The target is SAMN02745116_01507, a UPF0346 protein from Bacilli. Its site combines hydrophobic and charged side chains on helices with loops whose backbone is available for hydrogen bonding. The binder is a nanobody.

Target sequence: MGRSFYHYLMSERNPKGHTTASVLANLVDKDISFPKHSEEYEEVSSYLELEGYLPSMSLFDEVWAEYLEKNK

Starting nanobody: EVQLVESGGGLVKPGGSLRLSCAASGFTGSLLYMAWFRQAPGKEREFVSAIVTGGLIFYADSVKGRFTISRDNAKNSLYLQMNSLRAEDTAVYYCAALEEKGTGYYAKYWGQGTLVTVSS

Structure prediction before any mutation:
């Protein structure tokens, strides 16, 4: 059992960081409706695509791959 | 209401440079990011670069090392310095901004675009 994606993102949050994860974390941090308990790619990806506030879904896919690698 | 106006597009030979500008006005909330996107004929619009609040900068892999994004807060302007241009960079370039209007409420704005053509 690993962390939820949200918990991973919050561990990567850094207002002055330049990583893809920190960029996504800062945007998601402002989203009070984010599915904070999800570990499921389809649930999180569908949510973010519907909300439309990311500059690119490739930003999410990159961070999701990092999450899977580090959450093994 | 936020207005974004791009300028600086044109025709340039491969290996050349252009500098795009985007003037922003009319925002009342916090801008979470300002960004450049581009759309080539027959393709979907794709992300190029963004500056996020706090000064974080992000580039698409296809432009890293060739394009530089910057912002002039005094003039509310966003810039894109494009060097080593290739035919593949031919596109309409759009300025975008995301405004936070309150906790959890976002508004996304687009400019009308400026055409960049890279051709021999």
């Amino acid at each position: 059992m690993g962390r939820s994606f949200y918990h991973y993102l919050m561990s990567e949050r850094n207002p002055k960081g330049h990583t893809t994860a920190s960029v996504l974390a800062n945007l998601v941090d402002k989203d009070i409706s984010f599915p904070k308990h999800s570990e499921e790619y389809e649930e999180v990806s569908s949510y973010l695509e519907l909300e439309g506030y990311l500059p690119s879904m490739s930003l999410f896919d990159e961070v999701w791959a990092e999450y899977l690698e580090k959450n093994k | 209401e936020v207005q974004l106006v791009e300028s600086g597009g044109g025709l340039v030979k491969p290996g050349g440079s252009l500098r795009l500008s985007c003037a922003a006005s009319g925002f009342t909330g916090s801008l979470l990011y300002m960004a450049w996107f581009r759309q080539a004929p027959g393709k979907e619009r794709e992300f190029v670069s963004a500056i996020v609040t706090g000064g974080l900068i992000f580039y698409a892999d296809s432009v890293k090392g060739r394009f530089t994004i910057s912002r002039d807060n005094a003039k509310n302007s966003l810039y894109l310095q494009m060097n080593s241009l290739r035919a593949e960079d031919t596109a309409v370039y759009y300025c975008a901004a995301l405004e936070e209007k309150g906790t959890g409420y976002y508004a996304k704005y687009w400019g009308q675009g400026t055409l960049v053509t890279v051709s021999s």

Numbering runs sequentially along each chain, without an antibody scheme. All structures and binding effects here are computed, and none has been measured. Each mutant is built on and compared with the baseline, the best design so far.

Q: Binder Y33, in CDR1, rests against target L27 and P55 and hydrogen-bonds to the backbone of target Y53. What does Y33F do?

A: The mutant is predicted to bind worse and is set aside. It has no reliable pose to inspect, but the swap removes only a hydroxyl, which suggests that the hydrogen bond matters.

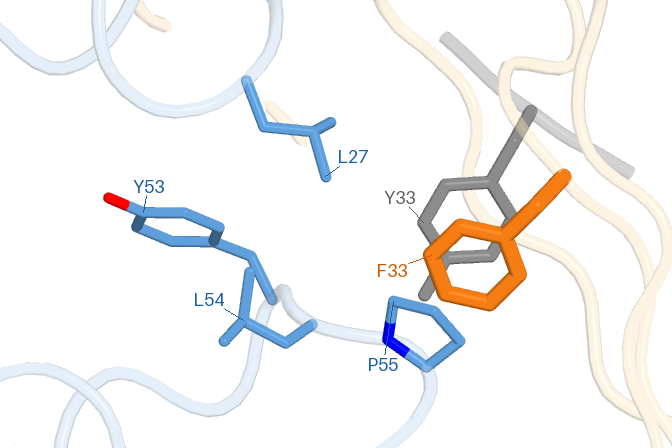
Y33F beside target L27, Y53, L54 and P55, with the old side chain gray, the new one orange and target residues blue. Throughout, dashed lines are the polar contacts of just the one model drawn; some don't hold up in repeat predictions, and the text doesn't count them.

Q: Binder L32 touches target K30, while G55 in CDR2 has no steady partner. How does L32F/G55V fare?

A: Computed binding goes down sharply, and the baseline stays. The mutant cannot be placed with confidence. The ring may crowd the interface, or valine may strain a turn that suits glycine.

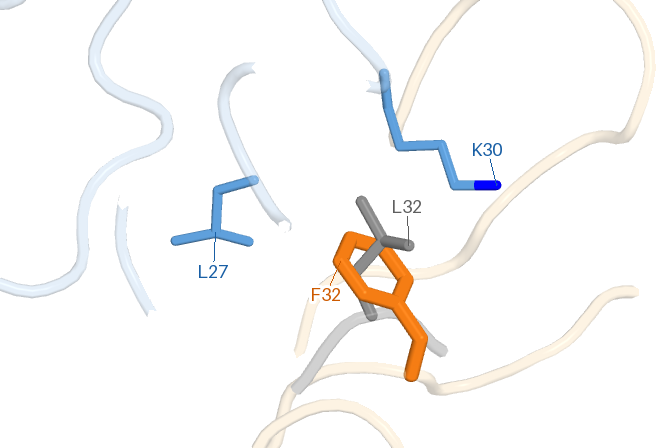
L32F laid onto the baseline's pose, near target L27 and K30.

Q: In CDR2, V52 only grazes target V23, and L56 lies along target P15, K16, G17, H18 and V23. What follows from V52F/L56F?

A: This mutant is predicted to bind far more tightly and becomes the baseline. F52 reaches target V23, P55 and L59, while F56 covers target H18, T19, T20 and V23. Binder A50 gains target P55, binder F58 trades target T20 for S58, and binder T103 leaves target I32. The rings probably fill a hydrophobic surface more completely, though neither swap can take the credit alone.

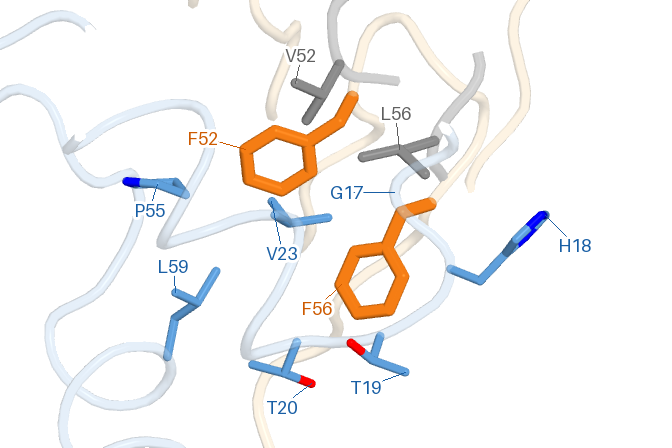
V52F/L56F with target H18, T19, T20, V23, P55 and L59.

Q: Binder F58 now sits against target S58 and L59. Does F58W change anything?

A: Predicted binding is essentially unchanged, so F58 stays. Tryptophan touches target T20, L59 and E62 and hydrogen-bonds to target S58, but binder F52 loses target L59. The gains and the loss may cancel.

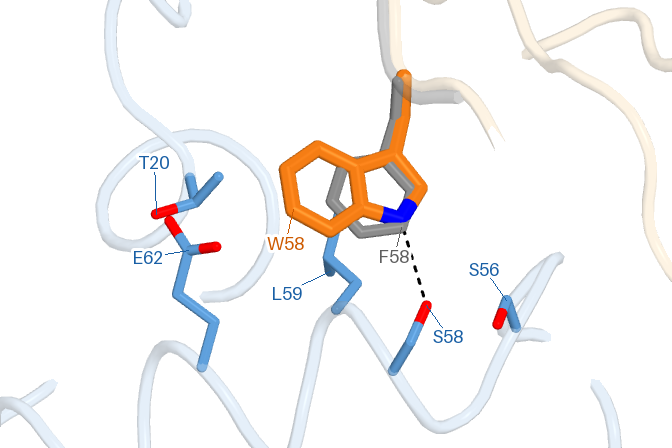
F58W among target T20, S58, L59 and E62.

Q: In this baseline, binder L32 meets target L27, and binder Y33 touches target L54 and P55 while bonding to the Y53 backbone. What about L32V/Y33D?

A: The predicted effect is strongly negative, and both swaps are dropped. No dependable pose emerges. Both side chains get shorter, and aspartate probably brings a charge onto a nonpolar patch while falling short of the backbone partner.

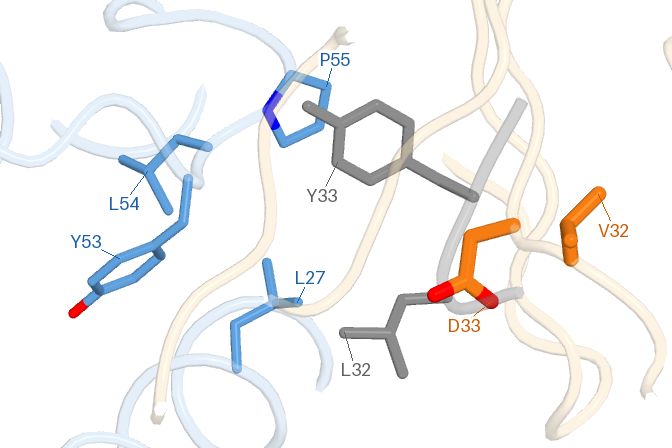
L32V/Y33D with target L27, Y53, L54 and P55.

Q: Binder Y33 holds the target's Y53 to P55 stretch, and binder F56 covers target H18, T19, T20 and V23. How does Y33W/F56Q compare?

A: Computed binding stays about level, and the baseline stands. W33 keeps the tyrosine's contacts, including the hydrogen bond, presumably through its ring NH. Q56 gives up target T19 and T20 but bonds to the backbone of target G17. Binder F52 adds target L27, and binder F58 moves from target S58 to T20 and V23. The swaps may each be tolerated or may offset one another.

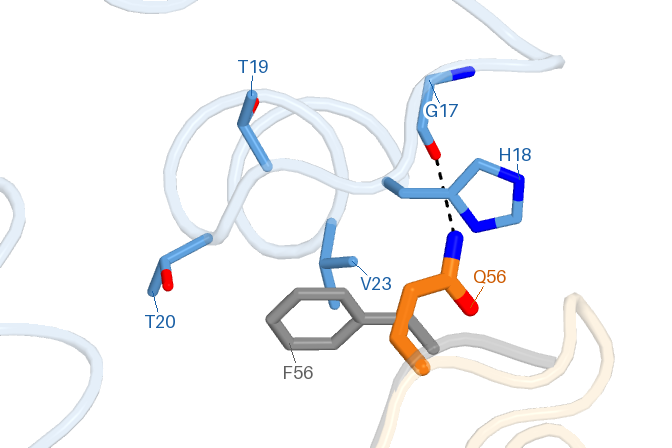
F56Q beside target G17, H18, T19, T20 and V23.

Q: Binder F52 contacts target V23, P55 and L59, and binder F58 contacts target S58 and L59. What happens with F52L/F58L?

A: The mutant is predicted to bind far more weakly and is discarded. Its pose is uncertain. Since leucine is also hydrophobic, ring size or shape likely matters at one or both positions.

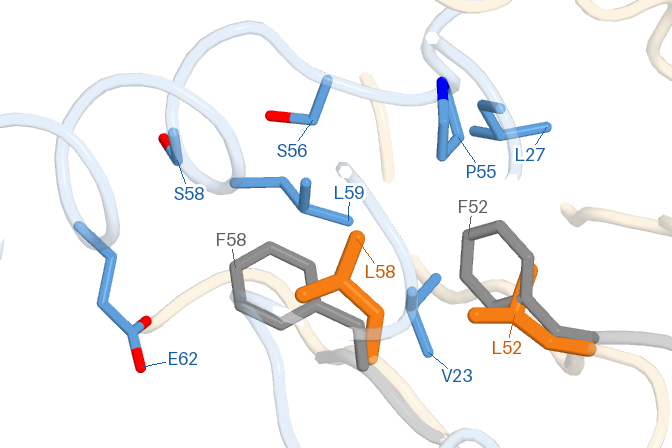
F52L/F58L laid onto the baseline's pose, near target V23, P55, S58 and L59.

Q: In CDR3, Y106 leans on target Y53 and hydrogen-bonds to the backbone of target L27. What does Y106M do?

A: Predicted binding is improved, and M106 joins the baseline. Methionine gives up the hydrogen bond but touches both target K30 and Y53, and binder L32 regains target K30. A flexible nonpolar chain may fit between the lysine's carbons and the target's ring more comfortably than a rigid tyrosine does.

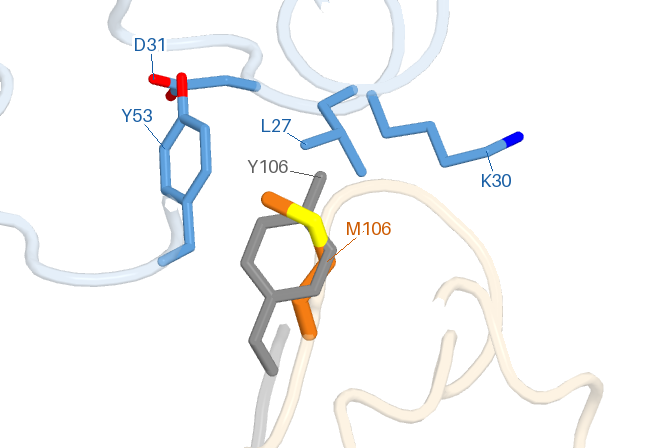
Y106M with target L27, K30, D31 and Y53.

Q: With binder F52 on target V23, P55 and L59, and binder M106 on target K30 and Y53, what comes of F52L/M106Y?

A: Computed binding goes down steeply, so neither swap is kept. L52 retains only target V23. Y106 bonds to the backbone of target L27 and D31 and touches K30, D31 and Y53, while binder Y33 adds packing against target Y53 and L54. Thinner packing at position 52 probably compounds the cost of undoing the methionine swap.

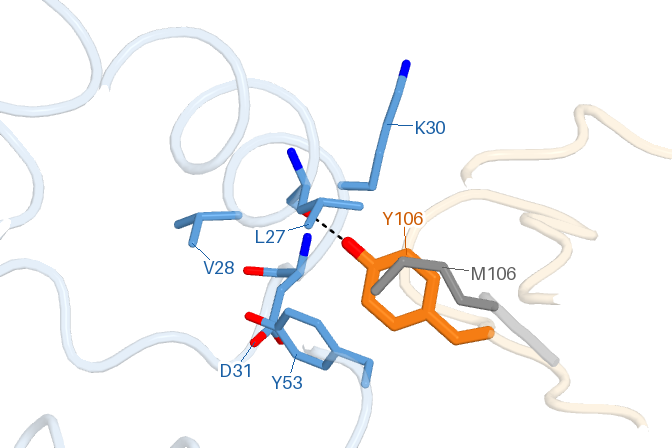
M106Y near target L27, K30, D31 and Y53.

Q: Binder G104, in CDR3, just brushes target K30 and I32, while binder F52 spans target V23, P55 and L59. How does F52L/G104Y do?

A: It is predicted to bind worse, leaving the baseline in place. Y104 settles on target I32, and binder Y33 again adds target Y53 and L54. However, L52 misses target L59, and binder F56 loses target T19. Added contact elsewhere seems unable to replace that hydrophobic packing.

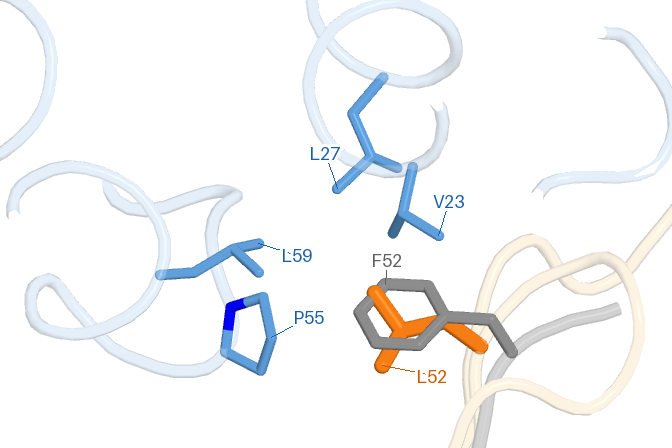
F52L with target V23, L27, P55 and L59.

Q: Binder L32 lies against target L27 and K30, and binder F52 against target V23, P55 and L59. What is the effect of L32I/F52Y?

A: Predicted binding is greatly reduced, and the mutant is dropped. I32 keeps both partners, whereas Y52 loses target L59. A plausible cause is the new hydroxyl, which is costly to bury among nonpolar side chains without a hydrogen-bond partner.

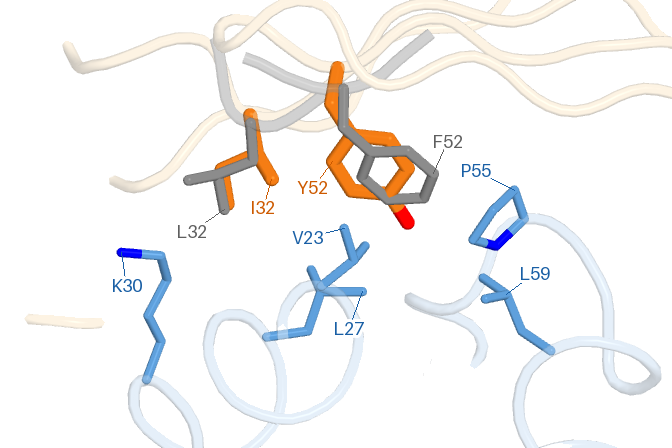
L32I/F52Y among target V23, L27, K30, P55 and L59.

Q: Binder G54, in CDR2, makes no consistent contact with the target. What does G54N bring?

A: The predicted effect is about neutral, so glycine remains. N54 bonds to the backbone of target G17, its own backbone bonds to target H18, and binder F52 picks up target L27. The new hydrogen bonds may only replace those made with water.

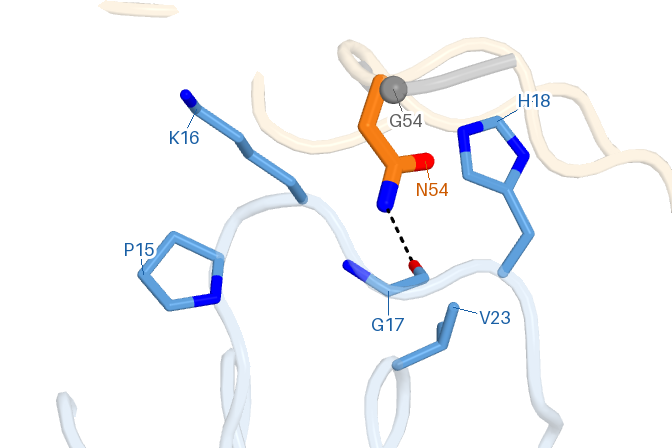
G54N beside target P15, K16, G17, H18 and V23.

Q: Binder L32 touches target L27 and K30, and binder G104 skims target K30 and I32. Where does L32I/G104Y land?

A: Computed binding hardly moves, and the baseline is retained. I32 keeps the same partners, and Y104 rests on target K30 and I32. Because this pair is tolerated, the earlier losses with F52L/G104Y and L32I/F52Y probably trace to position 52.

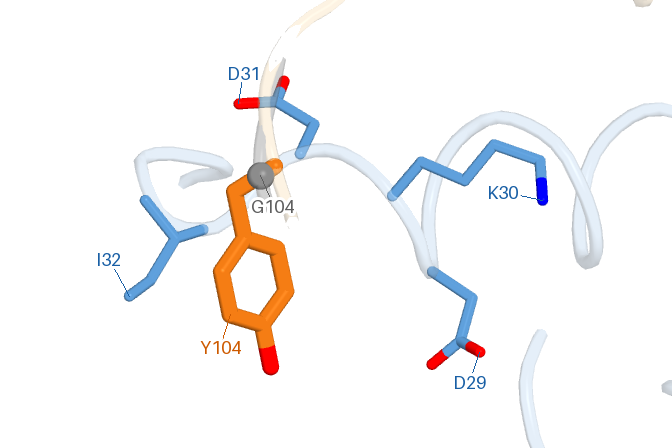
G104Y with target D29, K30, D31 and I32.

Q: Binder Y33 touches target P55 and bonds to the backbone of target Y53, while binder F58 meets target S58 and L59. What about Y33W/F58Y?

A: The mutant is predicted to bind better, and both swaps enter the baseline. W33 keeps those contacts and adds target L27. Y58 adds target T20 and a hydrogen bond to target E62. Each appears to extend an aromatic contact without sacrificing it, but their shares cannot be separated.

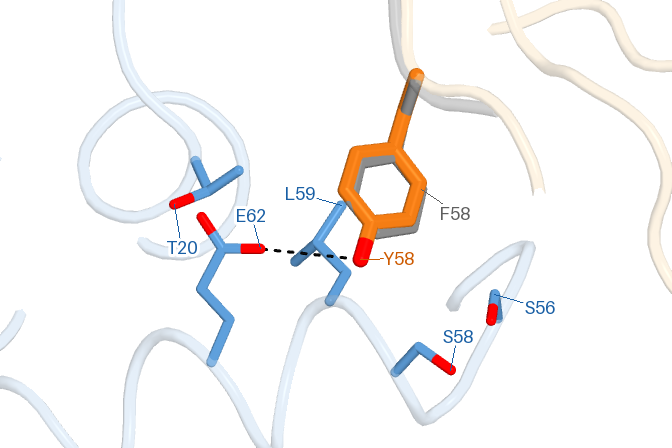
F58Y among target T20, S58, L59 and E62.

Q: Binder F52 still covers target V23, P55 and L59, and E100 in CDR3 forms a salt bridge with target K30. How does F52M/E100Q fare?

A: The predicted effect is negative, and the baseline holds. M52 exchanges target L59 for L27, and Q100 touches target K30 without the salt bridge. Binder W33 gains target L54, while binder Y58 loses target T20. The missing ring, the missing charge or both could be responsible.

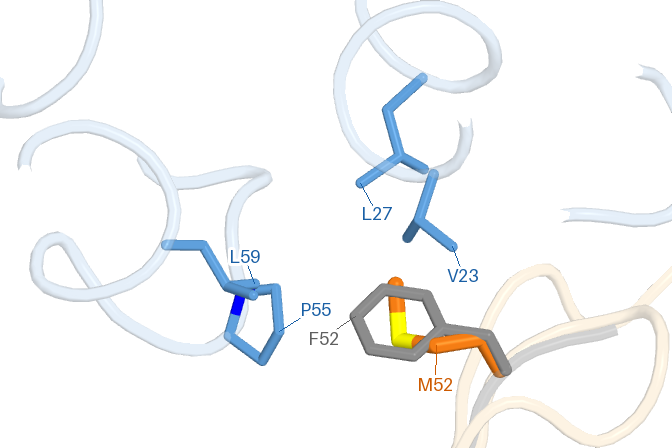
F52M with target V23, L27, P55 and L59.

Q: Binder L32 contacts target L27 and K30, and binder W33 lies on target L27 and P55 while bonding to the Y53 backbone. What does L32Y/W33P do?

A: This mutant is predicted to bind much more weakly and is not kept. It yields no trustworthy pose. Proline offers neither an aromatic face nor a hydrogen-bond donor and may distort CDR1, while tyrosine may be too bulky next door.

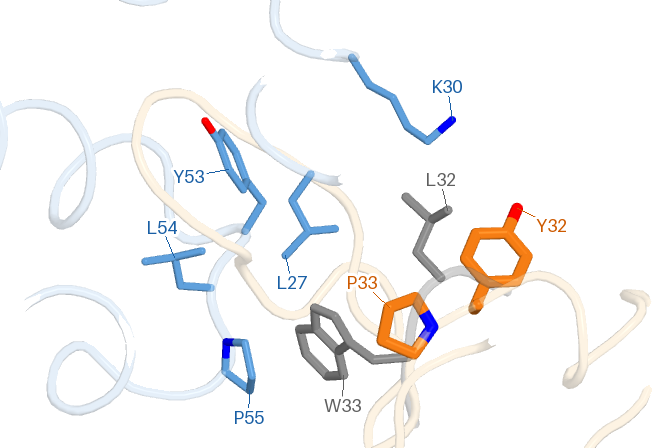
L32Y/W33P laid onto the baseline's pose, near target L27, K30, Y53 and P55.

The best design therefore carries Y33W/V52F/L56F/F58Y/Y106M. It is predicted to bind far better than the starting nanobody, with a confidently modelled interface.

Final nanobody: EVQLVESGGGLVKPGGSLRLSCAASGFTGSLLWMAWFRQAPGKEREFVSAIFTGGFIYYADSVKGRFTISRDNAKNSLYLQMNSLRAEDTAVYYCAALEEKGTGYMAKYWGQGTLVTVSS

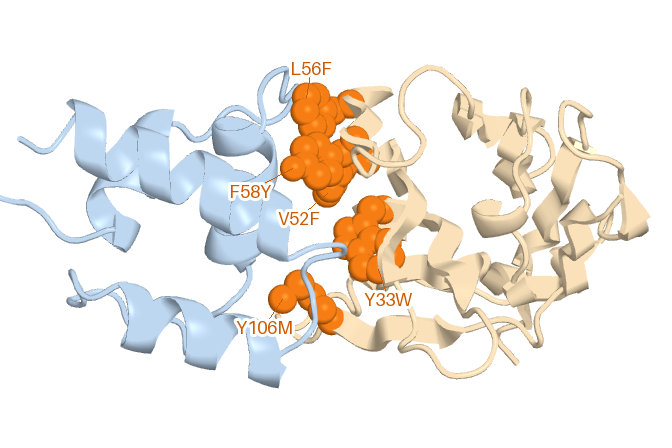
The whole final complex, with the target pale blue, the binder pale orange and side chains that differ from the start as orange spheres.

The predictions favor a binder that covers target V23, L27, P55 and L59 with aromatic side chains. Binder position 52 prefers phenylalanine, since every mutant with leucine, methionine or tyrosine there has reduced computed binding, although each carries a second swap. Position 33 suits a ring that can also donate a hydrogen bond to the backbone of target Y53, meaning tryptophan or tyrosine. Position 58 accepts aromatics, with tyrosine bonding to target E62, while position 56 takes phenylalanine but seems more permissive.

Around this center, the favored design places methionine at 106 against target Y53, an aliphatic side chain at 32, and E100 opposite target K30. Binder F37, F47 and A50 surround target P55, binder L98 meets target Y53, and binder K108 bonds to the backbone of target G52, though no swap tests these five.

The predictions argue against shrinking the central rings, adding a hydroxyl at 52, removing the donor at 33 and, less certainly, putting a ring at 32. Extra contacts at binder positions 54 and 104 bring no clear predicted gain, so packing the hydrophobic center comes first.